Designing a minibinder for a COQ10 START domain protein

The target is Coenzyme Q-binding protein COQ10 START domain-containing protein.

Target sequence: MPKIVLETHVEAPIELVFDLARSIDLHQNSLKHTYEKAIAGRITGLVEEGETVTWQATHFGIKQQLTSLITEVQPHHFFADEMVSGAFKRFRHEHHFISSSNGTMIMKDVFDYDSPLGIIGKIADSLFLKKYMSQLLEHRNAILKKTAEGEDWKSINGMCASYSN

Starting binder sequence: DELKKFEKFLEPDQRKEFESLEGQFDRLWEAMMAGSEGETGELFESFMKDLDAFFERHRDKLEEFKKLNQ

Modelled complex:
Amino acid sequence: MPKIVLETHVEAPIELVFDLARSIDLHQNSLKHTYEKAIAGRITGLVEEGETVTWQATHFGIKQQLTSLITEVQPHHFFADEMVSGAFKRFRHEHHFISSSNGTMIMKDVFDYDSPLGIIGKIADSLFLKKYMSQLLEHRNAILKKTAEGEDWKSINGMCASYSN
Amino acid sequence: DELKKFEKFLEPDQRKEFESLEGQFDRLWEAMMAGSEGETGELFESFMKDLDAFFERHRDKLEEFKKLNQ
């Protein structure tokens, strides 16, 4: 059962990083190479507990839809989303936000999934799927980090006017 | 990570084959990130074909790895 664990060190207020991680608009901009776009449920702003988002994206020339549900939110500490429908058998994505000293924080992602039916039993395919998913998440996190550490977050819909350290 | 564990599990000849697959994946990733849809589709088909062939050639080795890592 594949599990991806990433830690990203961000030199920004934890509340800012928490809000950016919930941003539909940032997510769409982070993965625009897959033409990912929110088409149903919450389609802009920051996700809240109990909301769904239906994503449409193109992966390797194949258009797919995935609906996720925000199952838990603990403000500034944690939120989770889980697949309701899509290409996986199952996934759960946990987002942990951990204070650190010296004006930094750690964003920890735990992405736990069961592979799509078409690649069950092919271990090499599963390894490359994991590599692919890891690279997508790393790419998204690099953009989030850059956005949080600069000024670009100020133009994102739903963000506060200021964040304190 | 599991991919690095698998690489080290392979015999040197098999590892060279797997490294070629990794190079194909990297080119596929780069084409996707550049938005080159036609190239991405061609690279994906080629990658999946070669990955299937690798799996068939080394089925026993892959099954051994799977059992040792359960």

Every structure and outcome here comes from computed predictions of the interface, not from measurement.

1. What do M32R, S46A and H58F do to the starting binder, our first reference, where M32 rests against target H33 and Y132 and the other two make no steady contact? The variant ranks worse and is dropped. R32 trades target H33 for T34 and hydrogen-bonds to H59 and Y132. Burying its charge may cost more than those bonds return, though the other mutations could also matter.

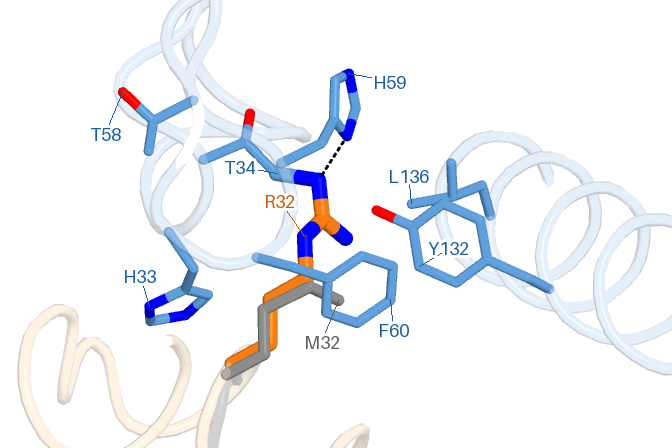
M32R is shown near target H33, T34, H59 and Y132, with the old side chain gray, the new one orange and target residues blue. Only one of the repeated predictions is pictured each time, with dashes for its possible hydrogen bonds; the text goes by what most predictions agree on, which may be fewer bonds.

2. How do E22M, M32L and D52N fare, given that E22 touches target F128, M32 touches H33 and Y132, and D52 forms a salt bridge with K122? They are predicted to impair binding greatly. No reliable bound arrangement emerges, so losing the salt bridge is only one possible cause.

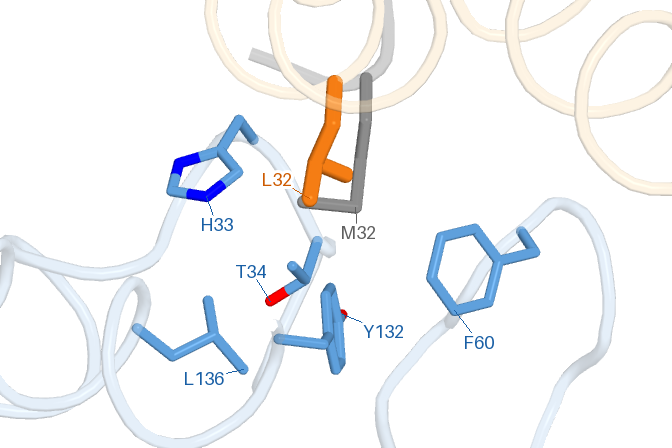
M32L is shown with target H33, F60 and Y132.

3. What if F6W enlarges the first-helix ring that lies against target L127? The variant ranks far worse. W6 still reaches L127, but binder L3, T40 and L51 lose target K131, F60 and A124, respectively. The bigger ring may shift how the whole binder sits.

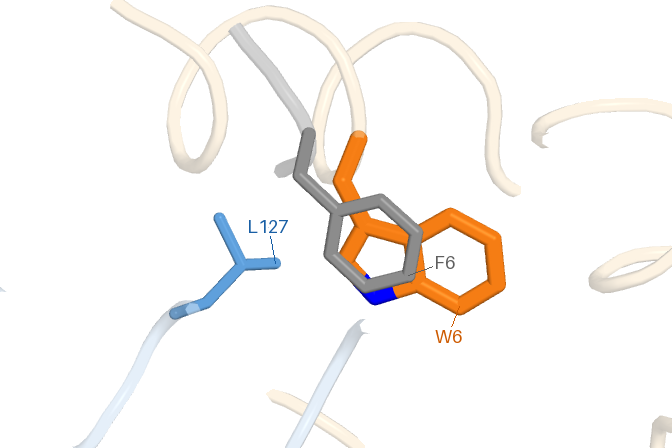
F6W is shown beside target L127.

4. What comes of E2W, at a first-helix position that only grazes target L127 and K130? It is predicted to impair binding. W2 settles against L127, and this added contact does not explain the decline.

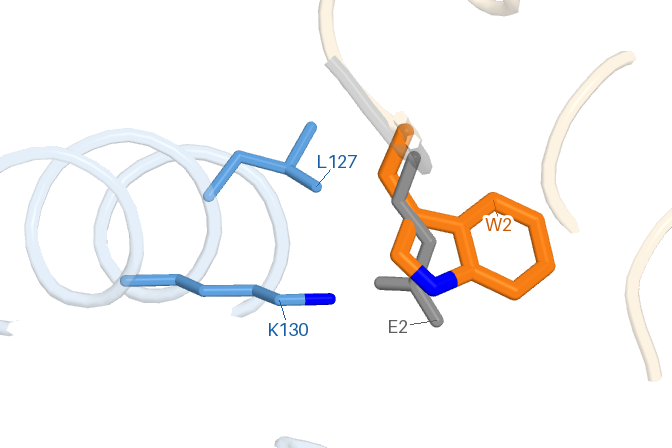
E2W is shown with target L127 and K130.

5. Does F44Y matter, adding a hydroxyl to a third-helix ring that meets target F60? The ranking hardly moves, and the reference keeps F44. Y44 meets F60 too, which suggests that the ring does the work.

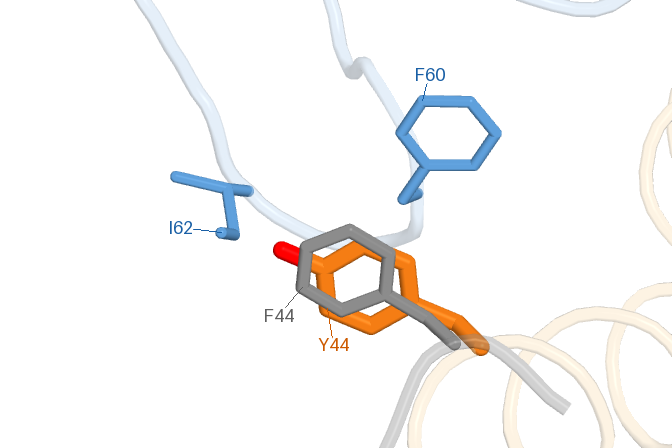
F44Y is shown near target F60 and I62.

6. What happens with W29F, M33E and D52N, where W29 covers target Y132, Q135 and L136, M33 touches H33 and H139, and D52 pairs with K122? This variant ranks far worse and cannot be placed on the target with confidence. A smaller ring, a new charge and a lost salt bridge could each contribute.

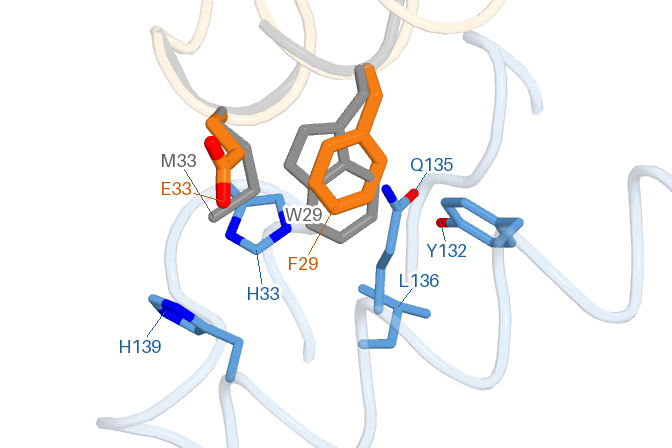
W29F and M33E are shown with target H33, Y132, Q135, L136 and H139.

7. How does M32L do alone, at the second-helix position facing target H33 and Y132? Predicted binding is essentially unchanged, and M32 stays. Leucine keeps both contacts, so the drop in variant 2 probably involves its other mutations.

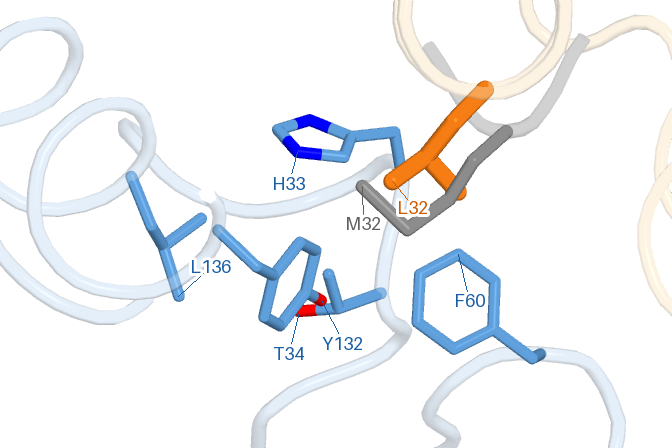
M32L is shown among target H33, T34, F60 and Y132.

8. What about W29H, M33Q and M48Y, when W29 lies on target Y132, Q135 and L136, M33 lies on H33 and H139, and M48 just brushes D125? Together they are predicted to impair binding severely, leaving no trustworthy model of the complex. Making two packing residues more polar is a plausible cause, but M48Y cannot be excluded.

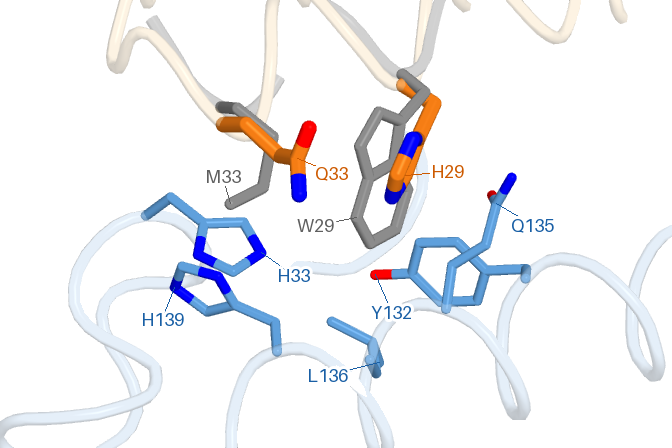
W29H and M33Q are shown near target H33, Y132, Q135, L136 and H139.

9. Where do M32L, M33D and M48F lead, replacing methionines that contact target H33 and Y132, contact H33 and H139, and skim D125, respectively? The variant ranks far worse, and its placement is uncertain. Since M32L alone is tolerated, suspicion falls on the short, charged D33 or the bulky F48.

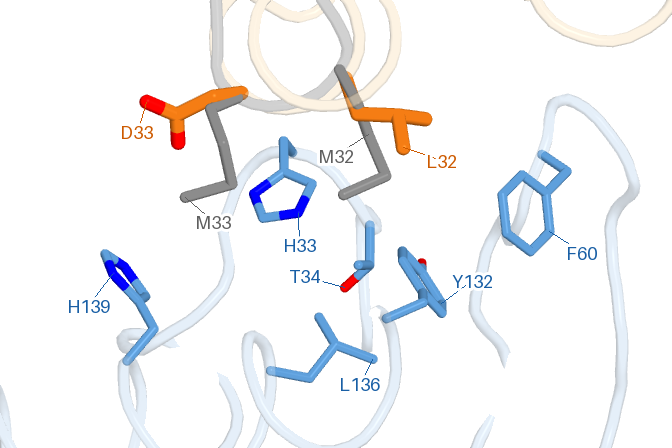
M32L and M33D are shown with target H33, Y132 and H139.

10. What is the effect of L28I, which moves the branch point of a second-helix side chain touching target F60? It ranks about level with the reference and is not kept. I28 still touches F60, while binder M33 gains a backbone hydrogen bond to target H33 and binder L51 loses target A124. Either hydrophobic shape seems to fit.

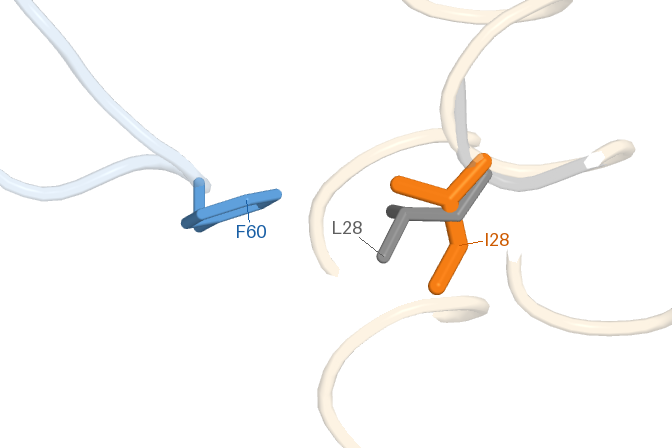
L28I is shown beside target F60.

11. How do E2I, L51V and L62I compare, where L51 contacts target A124, D125 and F128, E2 grazes L127 and K130, and L62 grazes I123? They rank far worse. I2 and I62 now press against target L127 and I123, respectively, while V51 retains only F128. Three new beta-branched residues may strain the helices, although no single mutation can be blamed.

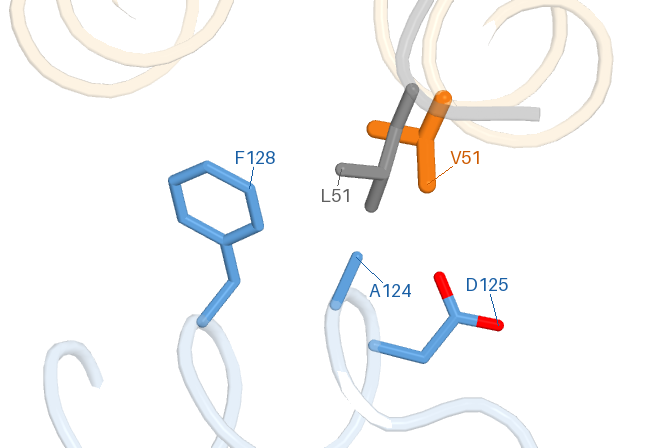
L51V is shown with target A124, D125 and F128.

12. What does F25Y do, adding a hydroxyl to the second-helix ring set among target F128, K131 and Y132? It is predicted to improve binding, and this variant becomes the reference. Y25 keeps those contacts, reaches target Q135, and hydrogen-bonds to both Q135 and the Y132 backbone, although binder L51 loses target A124. The gain likely arises because this hydroxyl, unlike that of binder Y44, finds polar partners.

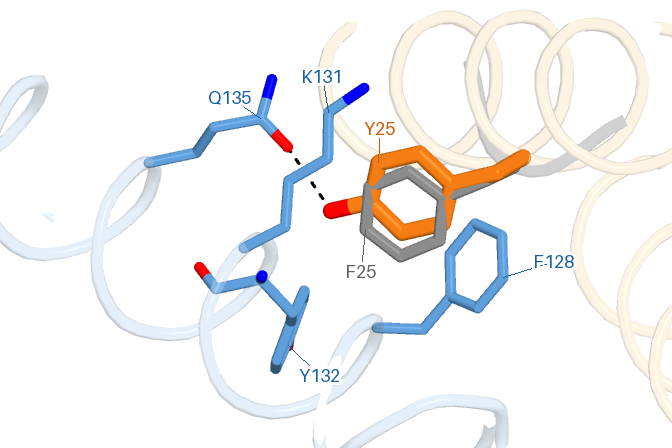
F25Y is shown among target F128, K131, Y132 and Q135.

13. What if M48E puts a charge at a third-helix position with no steady target contact in this reference? The ranking is much the same, so M48 remains. E48 only brushes target K122, apparently without forming a useful charge pair.

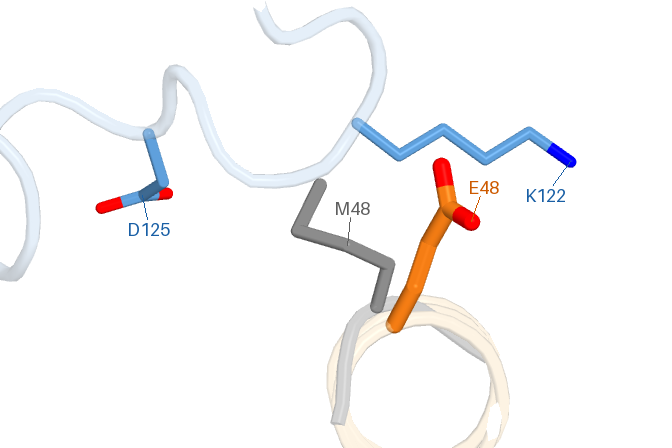
M48E is shown near target K122 and D125.

14. What follows from M32Q, G35E and L51S, where M32 contacts target H33, F60 and Y132, L51 contacts F128, and the binder's loop residue G35 has no lasting partner? The variant ranks better and becomes the reference, carrying Y25 along. Q32 lies against target F60 and hydrogen-bonds to its backbone and to Y132. E35 meets target H33 and Y35, hydrogen-bonding to the latter. S51 only skims target S126 and F128, while binder L21, F44 and F55 gain target F128, I123 and S126, respectively. The new hydrogen bonds and the repacking may both help, but their shares cannot be separated.

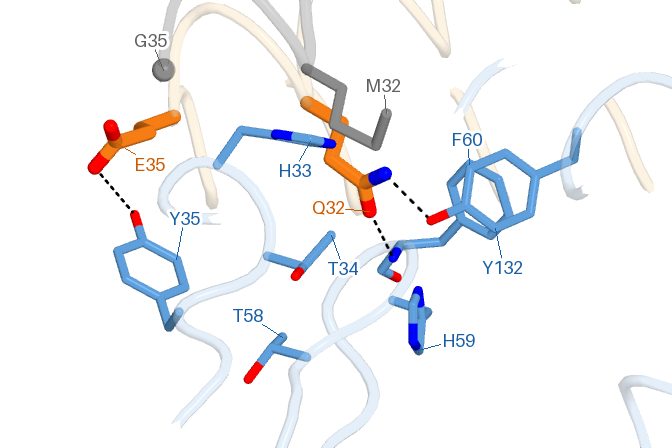
M32Q and G35E are shown with target H33, Y35, F60 and Y132.

15. How do E2D, L3F and E22Q fare, when E2 grazes target L127 and K130, L3 sits against L127, F128 and K131, and E22 touches F128? They are predicted to impair binding and are set aside. D2 forms a salt bridge with target K130 and F3 keeps the leucine's partners, but Q22 leaves target F128 and binder L62 loses target L127. The lost packing may outweigh the new charge pair.

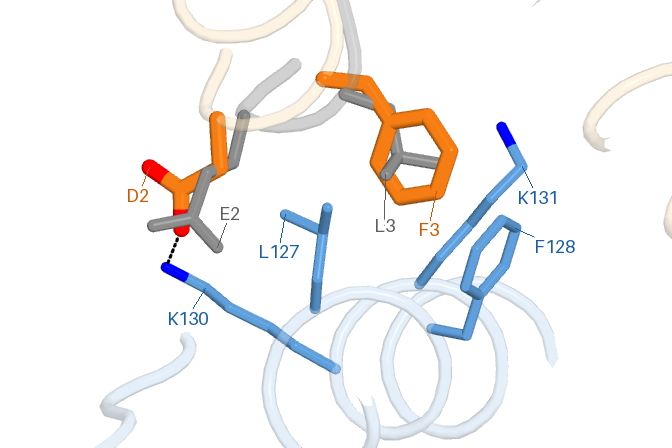
L3F and E2D are shown with target L127, F128, K130 and K131.

16. Does A53G matter, at a third-helix position with no steady target contact? Predicted binding stays about the same, and A53 is retained. G53 makes no steady contact either. Binder E35 loses its hydrogen bond to target Y35, suggesting that this bond is not essential.

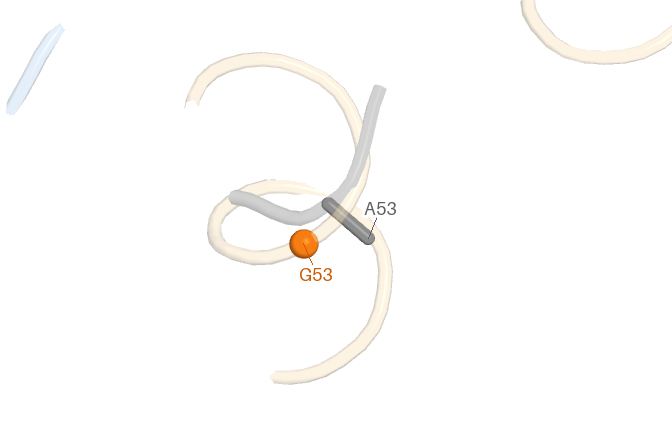
A53G is shown with no target residue close enough to draw.

17. What results from E2D, M48E and K66Y, where M48 now rests on target K122 and I123, E2 grazes L127 and K130, and K66 grazes D125 and L127? The variant ranks about level and is not adopted. D2 pairs with target K130, and Y66 contacts target I123 and L127 and hydrogen-bonds to S126, but E48 has no steady partner. Binder F55 trades target S126 for A124, and binder L62 gains target I123. Meanwhile, binder M33 and F44 lose target H139 and I123, and binder D52 nears the like-charged target D125. Gains and losses may cancel.

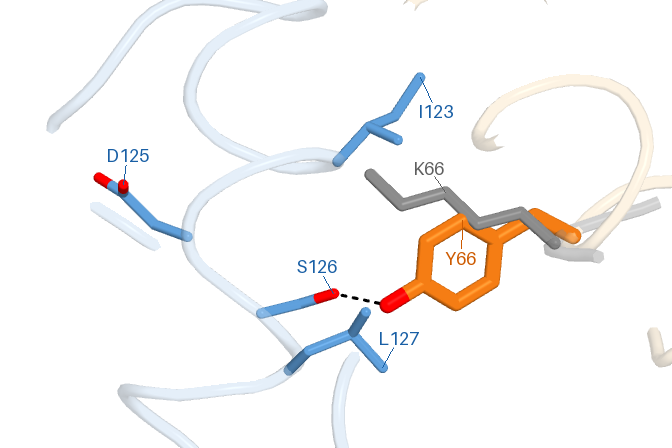
K66Y is shown near target I123, D125, S126 and L127.

18. What does E2D do alone, shortening the acid that grazes target L127 and K130? The ranking barely changes, and E2 stays. D2 only brushes K130 here, so its salt bridge seems to depend on accompanying mutations.

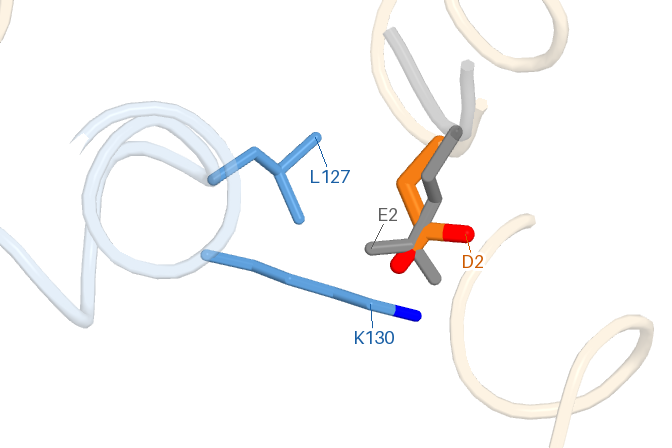
E2D is shown beside target L127 and K130.

The best design is variant 14, which carries F25Y, M32Q, G35E and L51S. It ranks far better than the start, and its interface is predicted with confidence.

Final binder sequence: DELKKFEKFLEPDQRKEFESLEGQYDRLWEAQMAESEGETGELFESFMKDSDAFFERHRDKLEEFKKLNQ

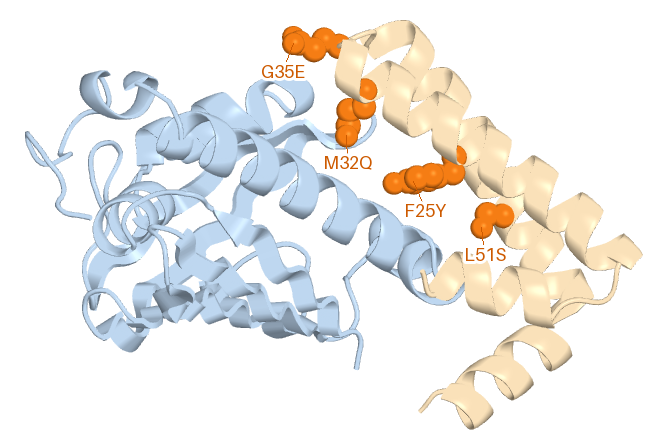
The final complex is shown with the target pale blue, the binder pale orange and the side chains that differ from the start as orange spheres.

What does this target want from a binder? The predictions favor broad hydrophobic packing supported by well-placed polar groups. Binder L3, F6, F18, L21, F47, F55, L62 and F65 surround target L127 and F128, while binder L28, T40 and F44 meet target F60. On the second helix, the favored side chains are a tyrosine at 25 that hydrogen-bonds to target Q135, a large aromatic at 29 over target Y132 and L136, and methionine at 33 against target H33 and H139. A neutral hydrogen-bonding glutamine at 32, glutamate at 35 and a small serine at 51 are favored as a set. The best design also keeps E22 against target F128 and D52 paired with target K122.

The predictions disfavor tryptophan at binder positions 2 and 6. They also argue against arginine at 32, smaller rings at 29, polar replacements at 33, added beta-branching at 2, 51 and 62, and removal of the acids at 22 and 52, though that evidence comes only from combined mutations.